# Designing a minibinder for a resolvase-like protein from Nocardia

Target sequence: MNKQISKPAGAHWFTRTPADIGFAHRRKRRRTVVKTAIGYVRTDLAGPSRPRYETLIRTTAVDLGYELLGTLVLAATPLTRLQFLATELAADVVLCPTFEHLEGQVPTGLLTVTDVIVLDPFTTYSRRNPQLLV

Starting binder: MKKLVEQRFRTKDSPYAARIYEDDEYGPDYVYILFFDLDTNTAFARSMPIKKIAELLENFSDNYGEELEEFLIRIVENKDYGESSPYGEER

This is the structural model for those sequences.
Amino acid sequence: MNKQISKPAGAHWFTRTPADIGFAHRRKRRRTVVKTAIGYVRTDLAGPSRPRYETLIRTTAVDLGYELLGTLVLAATPLTRLQFLATELAADVVLCPTFEHLEGQVPTGLLTVTDVIVLDPFTTYSRRNPQLLV
Amino acid sequence: MKKLVEQRFRTKDSPYAARIYEDDEYGPDYVYILFFDLDTNTAFARSMPIKKIAELLENFSDNYGEELEEFLIRIVENKDYGESSPYGEER
């Protein structure tokens, strides 16, 4: 387990956008050992559980070897916006506390751009190519 | 969503960065603003009519963003917009 190597110290939200990657560096970012994560917490669902969810996201990212860029703490918002943010922040995975945060199921549109992990119950979903959806 | 502006600033509690986008979800006259707390690595967002910040965006290059920065600081510190949640989005 490479937990000590994948420390998420000083995550810089702005240094990880796909638009900033030059041609010579694009393949090297895709080949890095450490994949990145963002958390997603809805304030309207979390309430007093928000600190616990943020901690669970952080500890899960560390345990699985992701670099956690940070956590989006948002009110209810269209899930197409979460899809945009995962792309904009160049996240390899979105960590989310419950299925209710995703309106009861993981949207297929979100899986076209990122992996998703629901933390409770713990369930993983792999990113999909839209041309290969079944 | 097209990014319009990115601005860094300090509040009394944390350094922040904000990204301002056109917000097509609410219509062409809205913006979406992501606020990143650079100490805690959390982010919250606001959606609002562009007319609330239109003059600030038009004058951005003229005053190096000082008026926009003051506006963004007030949103984060939540002093001028009442009792709204510091973590909520607004329409």
């Amino acid at each position: 387990m490479n937990k000590q190597i994948s420390k998420p110290a000083g995550a810089h939200w702005f240094t990880r956008t796909p638009a900033d990657i030059g041609f010579a560096h694009r393949r090297k970012r895709r080949r890095t050992v450490v994949k990145t994560a963002i958390g997603y917490v809805r304030t309207d669902l979390a309430g007093p559980s928000r600190p616990r969810y943020e901690t669970l996201i952080r500890t899960t990212a560390v345990d699985l070897g992701y670099e956690l860029l940070g956590t989006l703490v948002l009110a209810a918002t269209p899930l197409t916006r979460l899809q945009f943010l995962a792309t904009e922040l160049a996240a390899d995975v979105v960590l989310c506390p419950t299925f209710e945060h995703l309106e009861g199921q993981v949207p297929t549109g979100l899986l076209t751009v990122t992996d998703v992990i629901v933390l409770d119950p713990f369930t993983t979903y792999s990113r999909r190519n839209p041309q290969l959806l079944v | 969503m097209k990014k319009l502006v990115e601005q860094r600033f300090r509040t009394k509690d944390s350094p922040y960065a904000a990204r301002i986008y056109e917000d097509d979800e609410y219509g062409p006259d809205y913006v979406y603003i992501l606020f990143f707390d650079l100490d805690t690595n959390t982010a919250f967002a606001r959606s609002m009519p562009i007319k609330k910040i239109a003059e600030l965006l038009e004058n951005f290059s003229d005053n190096y963003g000082e008026e926009l920065e003051e506006f963004l600081i007030r949103i984060v510190e939540n002093k001028d917009y009442g009792e709204s949640s510091p973590y909520g989005e607004e329409r």

Every outcome here is computed from the interface of a predicted structure, so neither structures nor binding are measured.

## Design 1: Q7E/F36W

Binder Q7 has no stable target contact, while F36 rests against target W13, F14 and L89. What happens with an added charge and a larger ring?

Prediction: Affinity falls, and the starting binder remains the best design so far. The binder shifts, and W36 keeps target L89 but trades W13 and F14 for L69 and G70. E7 makes no lasting contact, so the ring's bulk is the likelier cause.

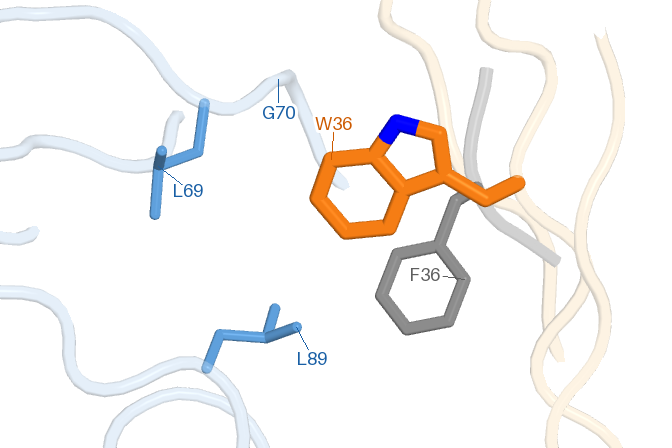
F36W beside target L69, G70 and L89, with the old side chain gray, the new one orange and target residues blue. The close-ups each come from a single predicted structure, whose polar contacts are dashed; the text goes by what most predictions agree on, which may be fewer bonds.

## Design 2: E6A/N41G/E89K

Binder N41 forms a backbone hydrogen bond with target T71, E6 grazes target F14, and E89 stays off the interface. How do two smaller residues and a charge reversal fare?

Prediction: Affinity falls sharply, and no reliable complex emerges. Glycine can still make backbone bonds, but its flexibility may loosen the strand that pairs with the target.

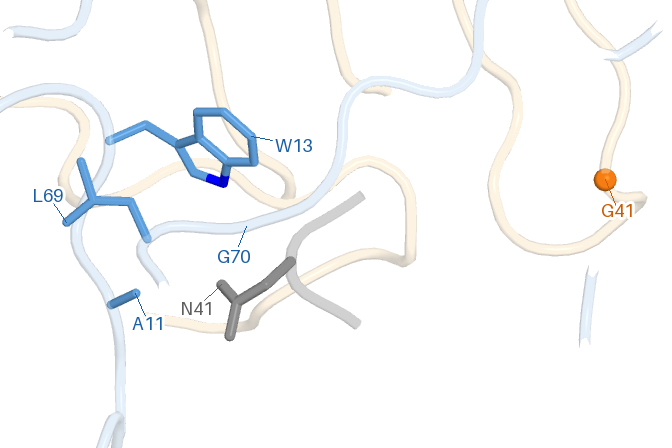
N41G near target A11, W13, L69 and G70.

## Design 3: R19M/F36V/T42Y

Binder R19 forms a salt bridge with target E88 and leans on F14. Binder F36 meets target W13, F14 and L89, and T42 touches target V73. Can uncharged side chains of different sizes take over?

Prediction: A large fall in affinity leaves the binder's placement uncertain. Methionine cannot form the salt bridge, valine has less reach than phenylalanine, and tyrosine may crowd its site. Any of these could contribute.

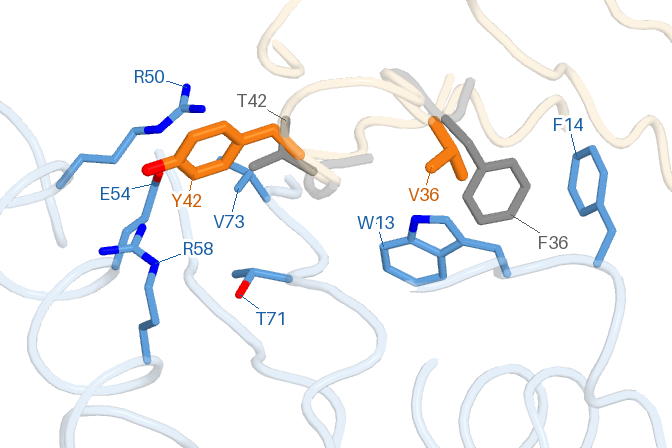
T42Y and F36V with target W13, F14, E54 and V73.

## Design 4: E6K/N41M/E67D

Binder E6 brushes target F14, N41 pairs with the backbone of target T71, and E67 lies away from the target. What follows when position 41 becomes hydrophobic alongside these replacements?

Prediction: Affinity falls steeply. M41 keeps the backbone bond, while K6 and D67 make no stable contact. The binder moves, bringing F36 and A43 against target F23 and breaking the hydrogen bond from binder E25 to target T80. That displacement may be part of the cost.

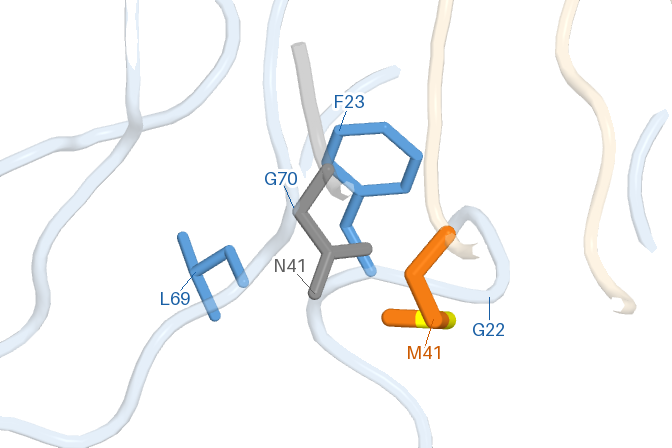
N41M near target G22, F23, L69 and G70.

## Design 5: E6G/N41M

The same light contact with target F14 and backbone bond with target T71 are involved. How does M41 fare with glycine at binder position 6?

Prediction: Again, affinity falls by a wide margin. M41 keeps the T71 bond and touches target L69, G6 has no contact, and binder E25 again loses target T80. Methionine may suit this strand poorly, but both designs containing it also remove E6.

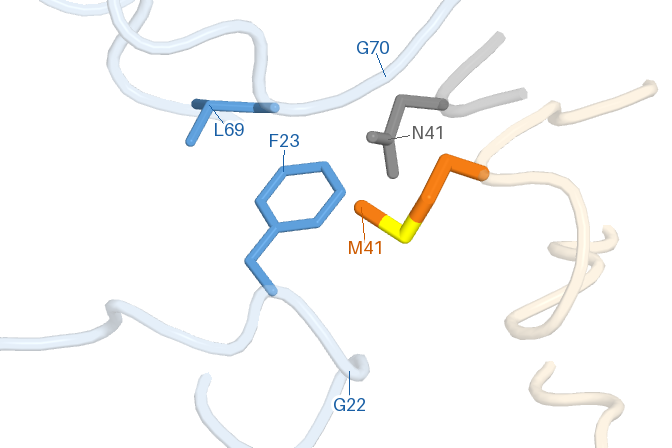
N41M alongside target G22, F23, L69 and G70.

## Design 6: F36D/N41D

Binder F36 lies against target W13, F14 and L89, and N41 bonds to target T71. Does this surface accept two acidic residues?

Prediction: Affinity falls, and the binder docks in a different arrangement. D36 has no stable partner, while D41 makes its backbone bond with target A75. A short, charged side chain probably cannot anchor the hydrophobic patch as phenylalanine does.

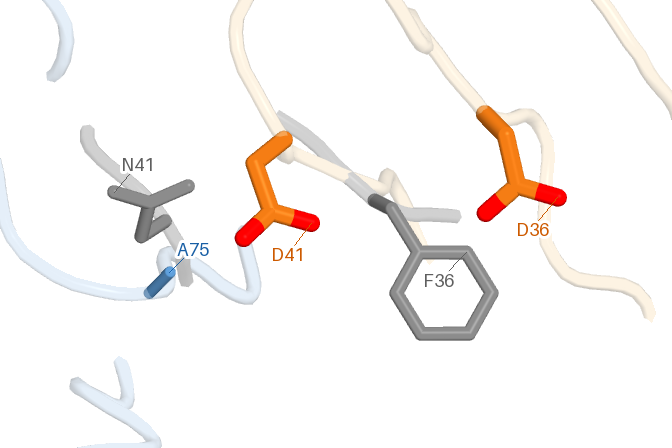
N41D and F36D with target A75.

## Design 7: M1R/R19Y/Y32W

Binder M1 touches target R81 and F84, R19 meets target F14 and E88, and Y32 lies along target R81. What comes of relocating a positive charge and adding aromatic bulk?

Prediction: The fall in affinity is large, with no dependable model of the complex. Tyrosine cannot replace the salt bridge to target E88, and the new arginine might repel target R81.

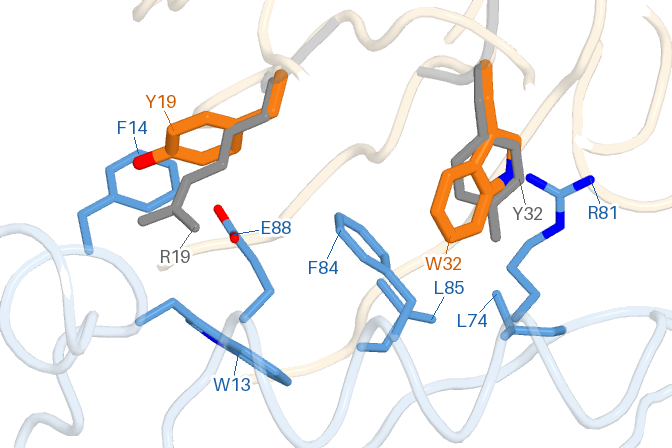
R19Y and Y32W near target F14, R81, F84, L85 and E88.

## Design 8: A18I/R19A/A43V

Binder A18 has no stable contact, and R19 engages target F14 and E88. Binder A43 touches target W13 and pairs with the backbone of T71 and V73. How does a more hydrophobic sheet perform?

Prediction: Affinity falls heavily, and the docking becomes unclear. The salt bridge is no longer possible, and valine may be too bulky where the two strands meet.

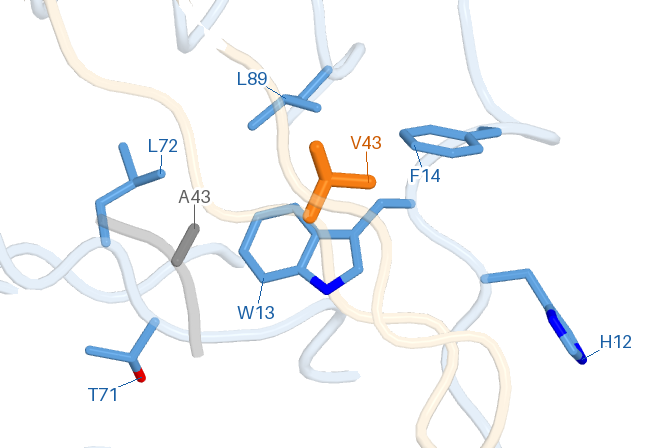
A43V among target W13, T71, L72 and L89.

## Design 9: R19Y/F36Y/E89F

Binder R19 and F36 share target F14, with R19 also reaching E88 and F36 reaching W13 and L89. Binder E89 has no lasting contact. What do these aromatic replacements bring?

Prediction: They bring a steep fall in affinity. In the shifted complex, Y19 meets target P18, while Y36 touches target F23 and hydrogen-bonds to the L69 backbone. F89 stays unengaged. The new contacts apparently do not repay the lost salt bridge and hydrophobic packing.

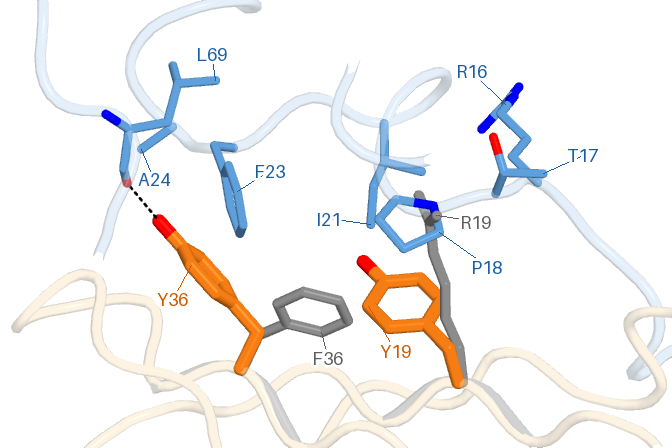
F36Y and R19Y with target P18, F23 and L69.

## Design 10: L34Q/L38F

Binder L34 rests on target L85, and L38 just reaches target W13. Can one leucine turn polar and the other aromatic?

Prediction: Affinity falls far, and the binder finds no convincing position. Glutamine would put a polar amide against a hydrophobic leucine, a plausible penalty, though F38 may also contribute.

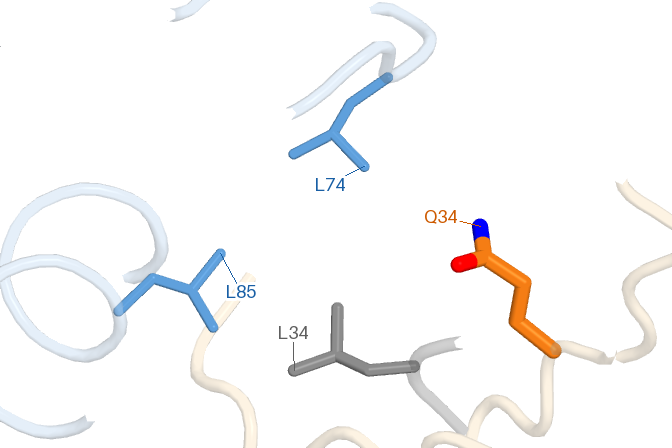
L34Q beside target L74 and L85.

## Design 11: R19K/D23E/F36Y

Binder R19 and D23 form salt bridges with target E88 and R81, respectively, and F36 meets target W13, F14 and L89. What is the effect of chemically conservative replacements?

Prediction: Affinity falls markedly. E23 retains its bridge, but K19 only skims target E88, suggesting that charge alone does not replace arginine's reach and shape. As in design 9, Y36 turns to target F23 and the L69 backbone, so its hydroxyl may favor a less useful arrangement.

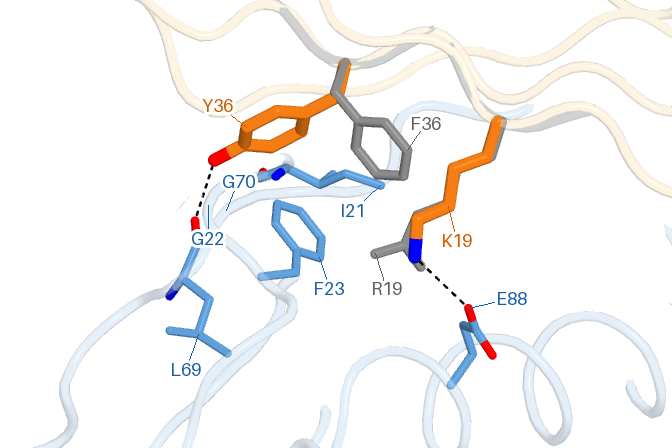
F36Y and R19K with target F23, L69 and E88.

## Design 12: E25R/F36N/E89D

Binder E25 touches target P78 and R81 and hydrogen-bonds to T80. Binder F36 covers target W13, F14 and L89, while E89 has no partner. What do a charge reversal and two shorter side chains do?

Prediction: A sharp fall in affinity comes with an unresolved binding position. R25 could repel target R81, and N36 offers little hydrophobic surface.

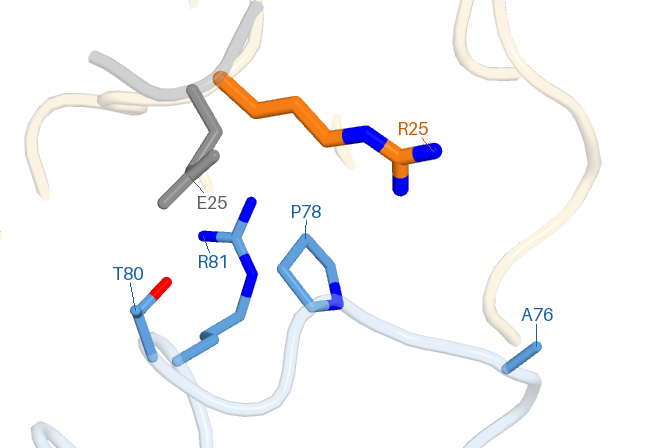
E25R near target P78, T80 and R81.

## Design 13: E6D/F44M/E89K

Binder E6 lightly contacts target F14, F44 grazes target V73 and L74, and E89 makes no stable contact. Do these peripheral positions matter?

Prediction: Affinity falls. D6 now brushes target A9 and A11, M44 adds a faint contact with target R50, and K89 remains free. The shifted binder even gains salt bridges, from K3 to target E88 and from E25 to target R81, so the contacts do not explain the decline.

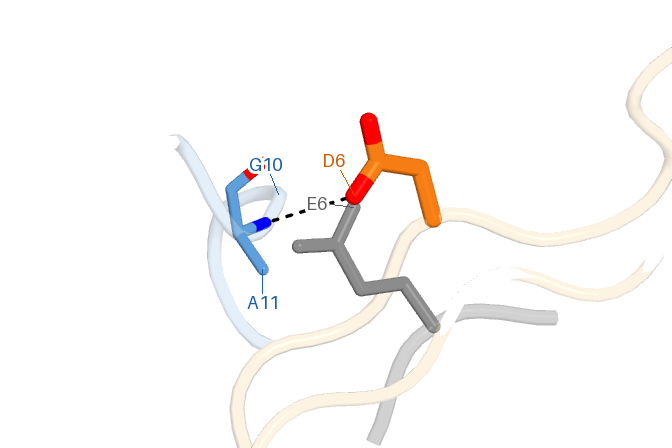
E6D beside target G10 and A11.

## Design 14: Y32D/T42N/E89W

Binder Y32 lies against target R81, T42 touches target V73, and E89 is outside the interface. Can polar residues serve at these contacts, with a tryptophan added elsewhere?

Prediction: Affinity falls severely, and no trustworthy complex forms. Aspartate could attract target R81 but lacks tyrosine's broad surface, and asparagine is probably a poor partner for valine. The starting binder is still the best design so far.

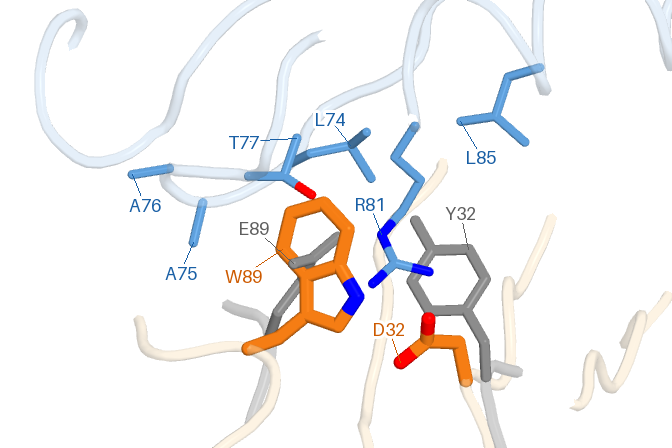
E89W and Y32D near target L74, R81 and L85.

## Design 15: N41Q/T42I

Binder N41 pairs with the backbone of target T71, and T42 sits against target V73. What changes with a longer amide and a more hydrophobic neighbor?

Prediction: Affinity rises, and both replacements carry forward into the new best design so far. With a shift in position, Q41 keeps the T71 bond and adds hydrogen bonds to the backbone of target L68 and L69. I42 contacts target E54 as well as V73. Glutamine seems to combine reach with hydrogen bonding, unlike G, M or D, while isoleucine keeps threonine's strand-friendly branching and adds nonpolar surface. Their separate contributions are unknown.

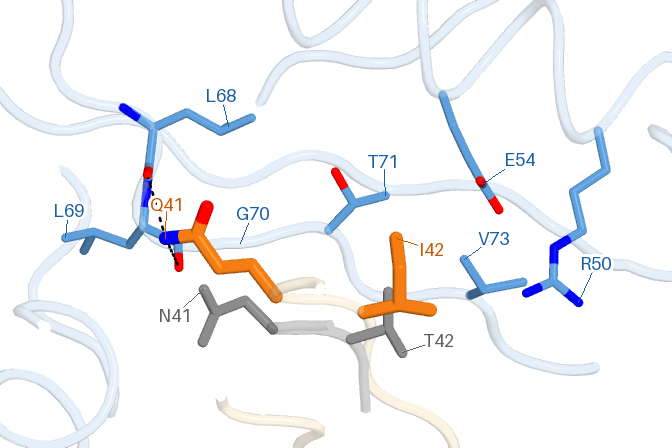
N41Q and T42I with target E54, L68, L69, T71 and V73.

## Design 16: R10I/D23G

In the best design so far, binder R10 touches target I5, and D23 forms a salt bridge with target R81. What if both lose their charge?

Prediction: Affinity falls, so neither replacement is kept. I10 and G23 have no stable contacts. Binder D24 and E25 take up bridges to target R81, but F36 slips off target W13 and F14. D23 may help position the binder in a way its acidic neighbors cannot.

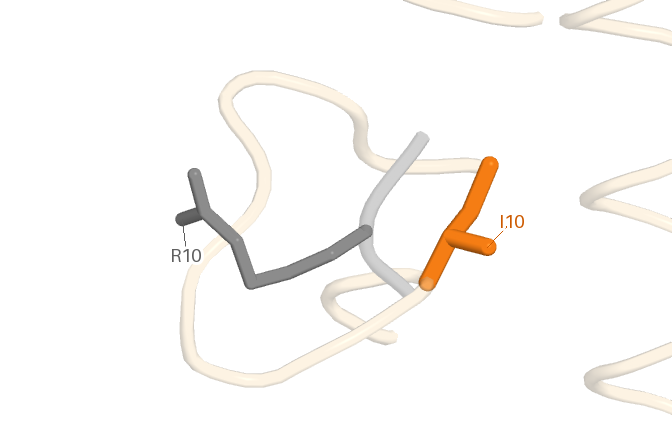
R10I, with no target residue close enough to be drawn.

## Design 17: E22D/A45P

Binder E22 has no lasting contact, and A45 grazes target L74. How do the binder's strands respond to aspartate and proline?

Prediction: Affinity falls drastically, the placement is uncertain, and design 15 stays ahead. Proline lacks a backbone NH and may distort the strand that pairs with the target, although D22 could also unsettle the sheet.

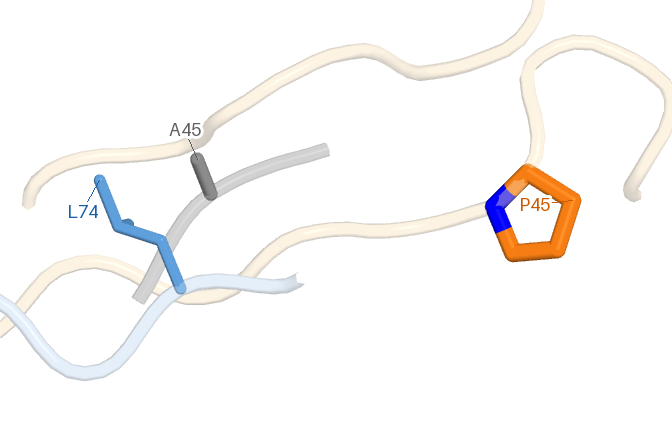
A45P next to target L74.

## Design 18: Y26F/G27I/G88D

Binder Y26, G27 and G88 all lie in loops without stable target contacts. Can replacements here affect binding?

Prediction: Affinity rises, and all three are kept. The binder shifts and F26 settles against target P78, T80 and R81, while I27 and D88 remain unengaged. The ring's new packing is a plausible reason, but replacing the glycines may also reshape or stiffen the loops.

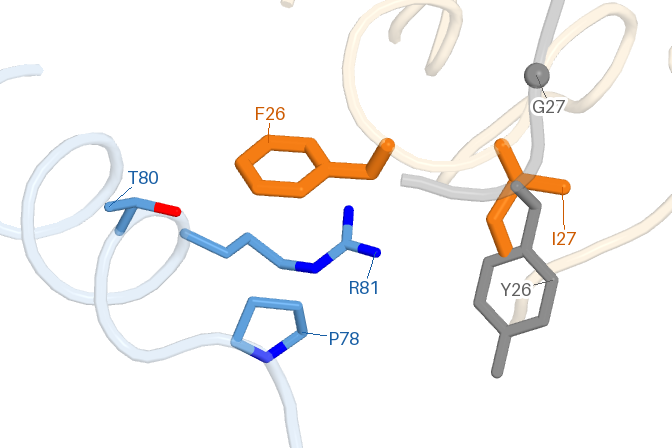
Y26F and G27I with target P78, T80 and R81.

## The overall best design

Design 18, carrying Y26F/G27I/N41Q/T42I/G88D, has the highest predicted affinity and a confidently modelled interface.

Final binder: MKKLVEQRFRTKDSPYAARIYEDDEFIPDYVYILFFDLDTQIAFARSMPIKKIAELLENFSDNYGEELEEFLIRIVENKDYGESSPYDEER

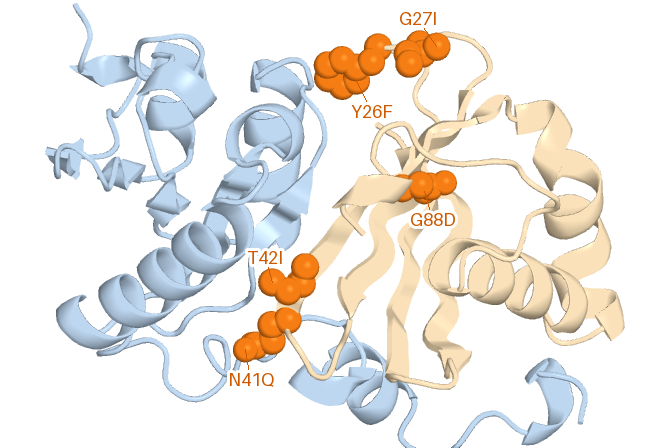
The final complex, with the target pale blue, the binder pale orange and side chains that differ from the start as orange spheres.

## What this target wants from a binder

The predictions favor an intact binder strand, with positions 41 and 43 pairing to the backbone of target T71 and V73. They favor a long amide at 41 to reach target L68 and L69, a branched hydrophobic residue at 42 against target V73 and E54, and the small A43 beside target L72.

Along the target's helix, they favor arginine at binder position 19 for target E88 and aspartate at 23 for target R81. Binder M1, Y21, F26 and Y32 cover the surface running from target P78 to E88, with Y21 also hydrogen-bonding to E88. Phenylalanine is preferred at 36, against target L89.

Every design that replaces binder R19 or F36 loses predicted affinity. The predictions also discourage glycine or proline in the pairing strand, polar replacements at binder 34 and 42, and added positive charge near target R81. Because every design combines replacements, these preferences are inferences about individual positions.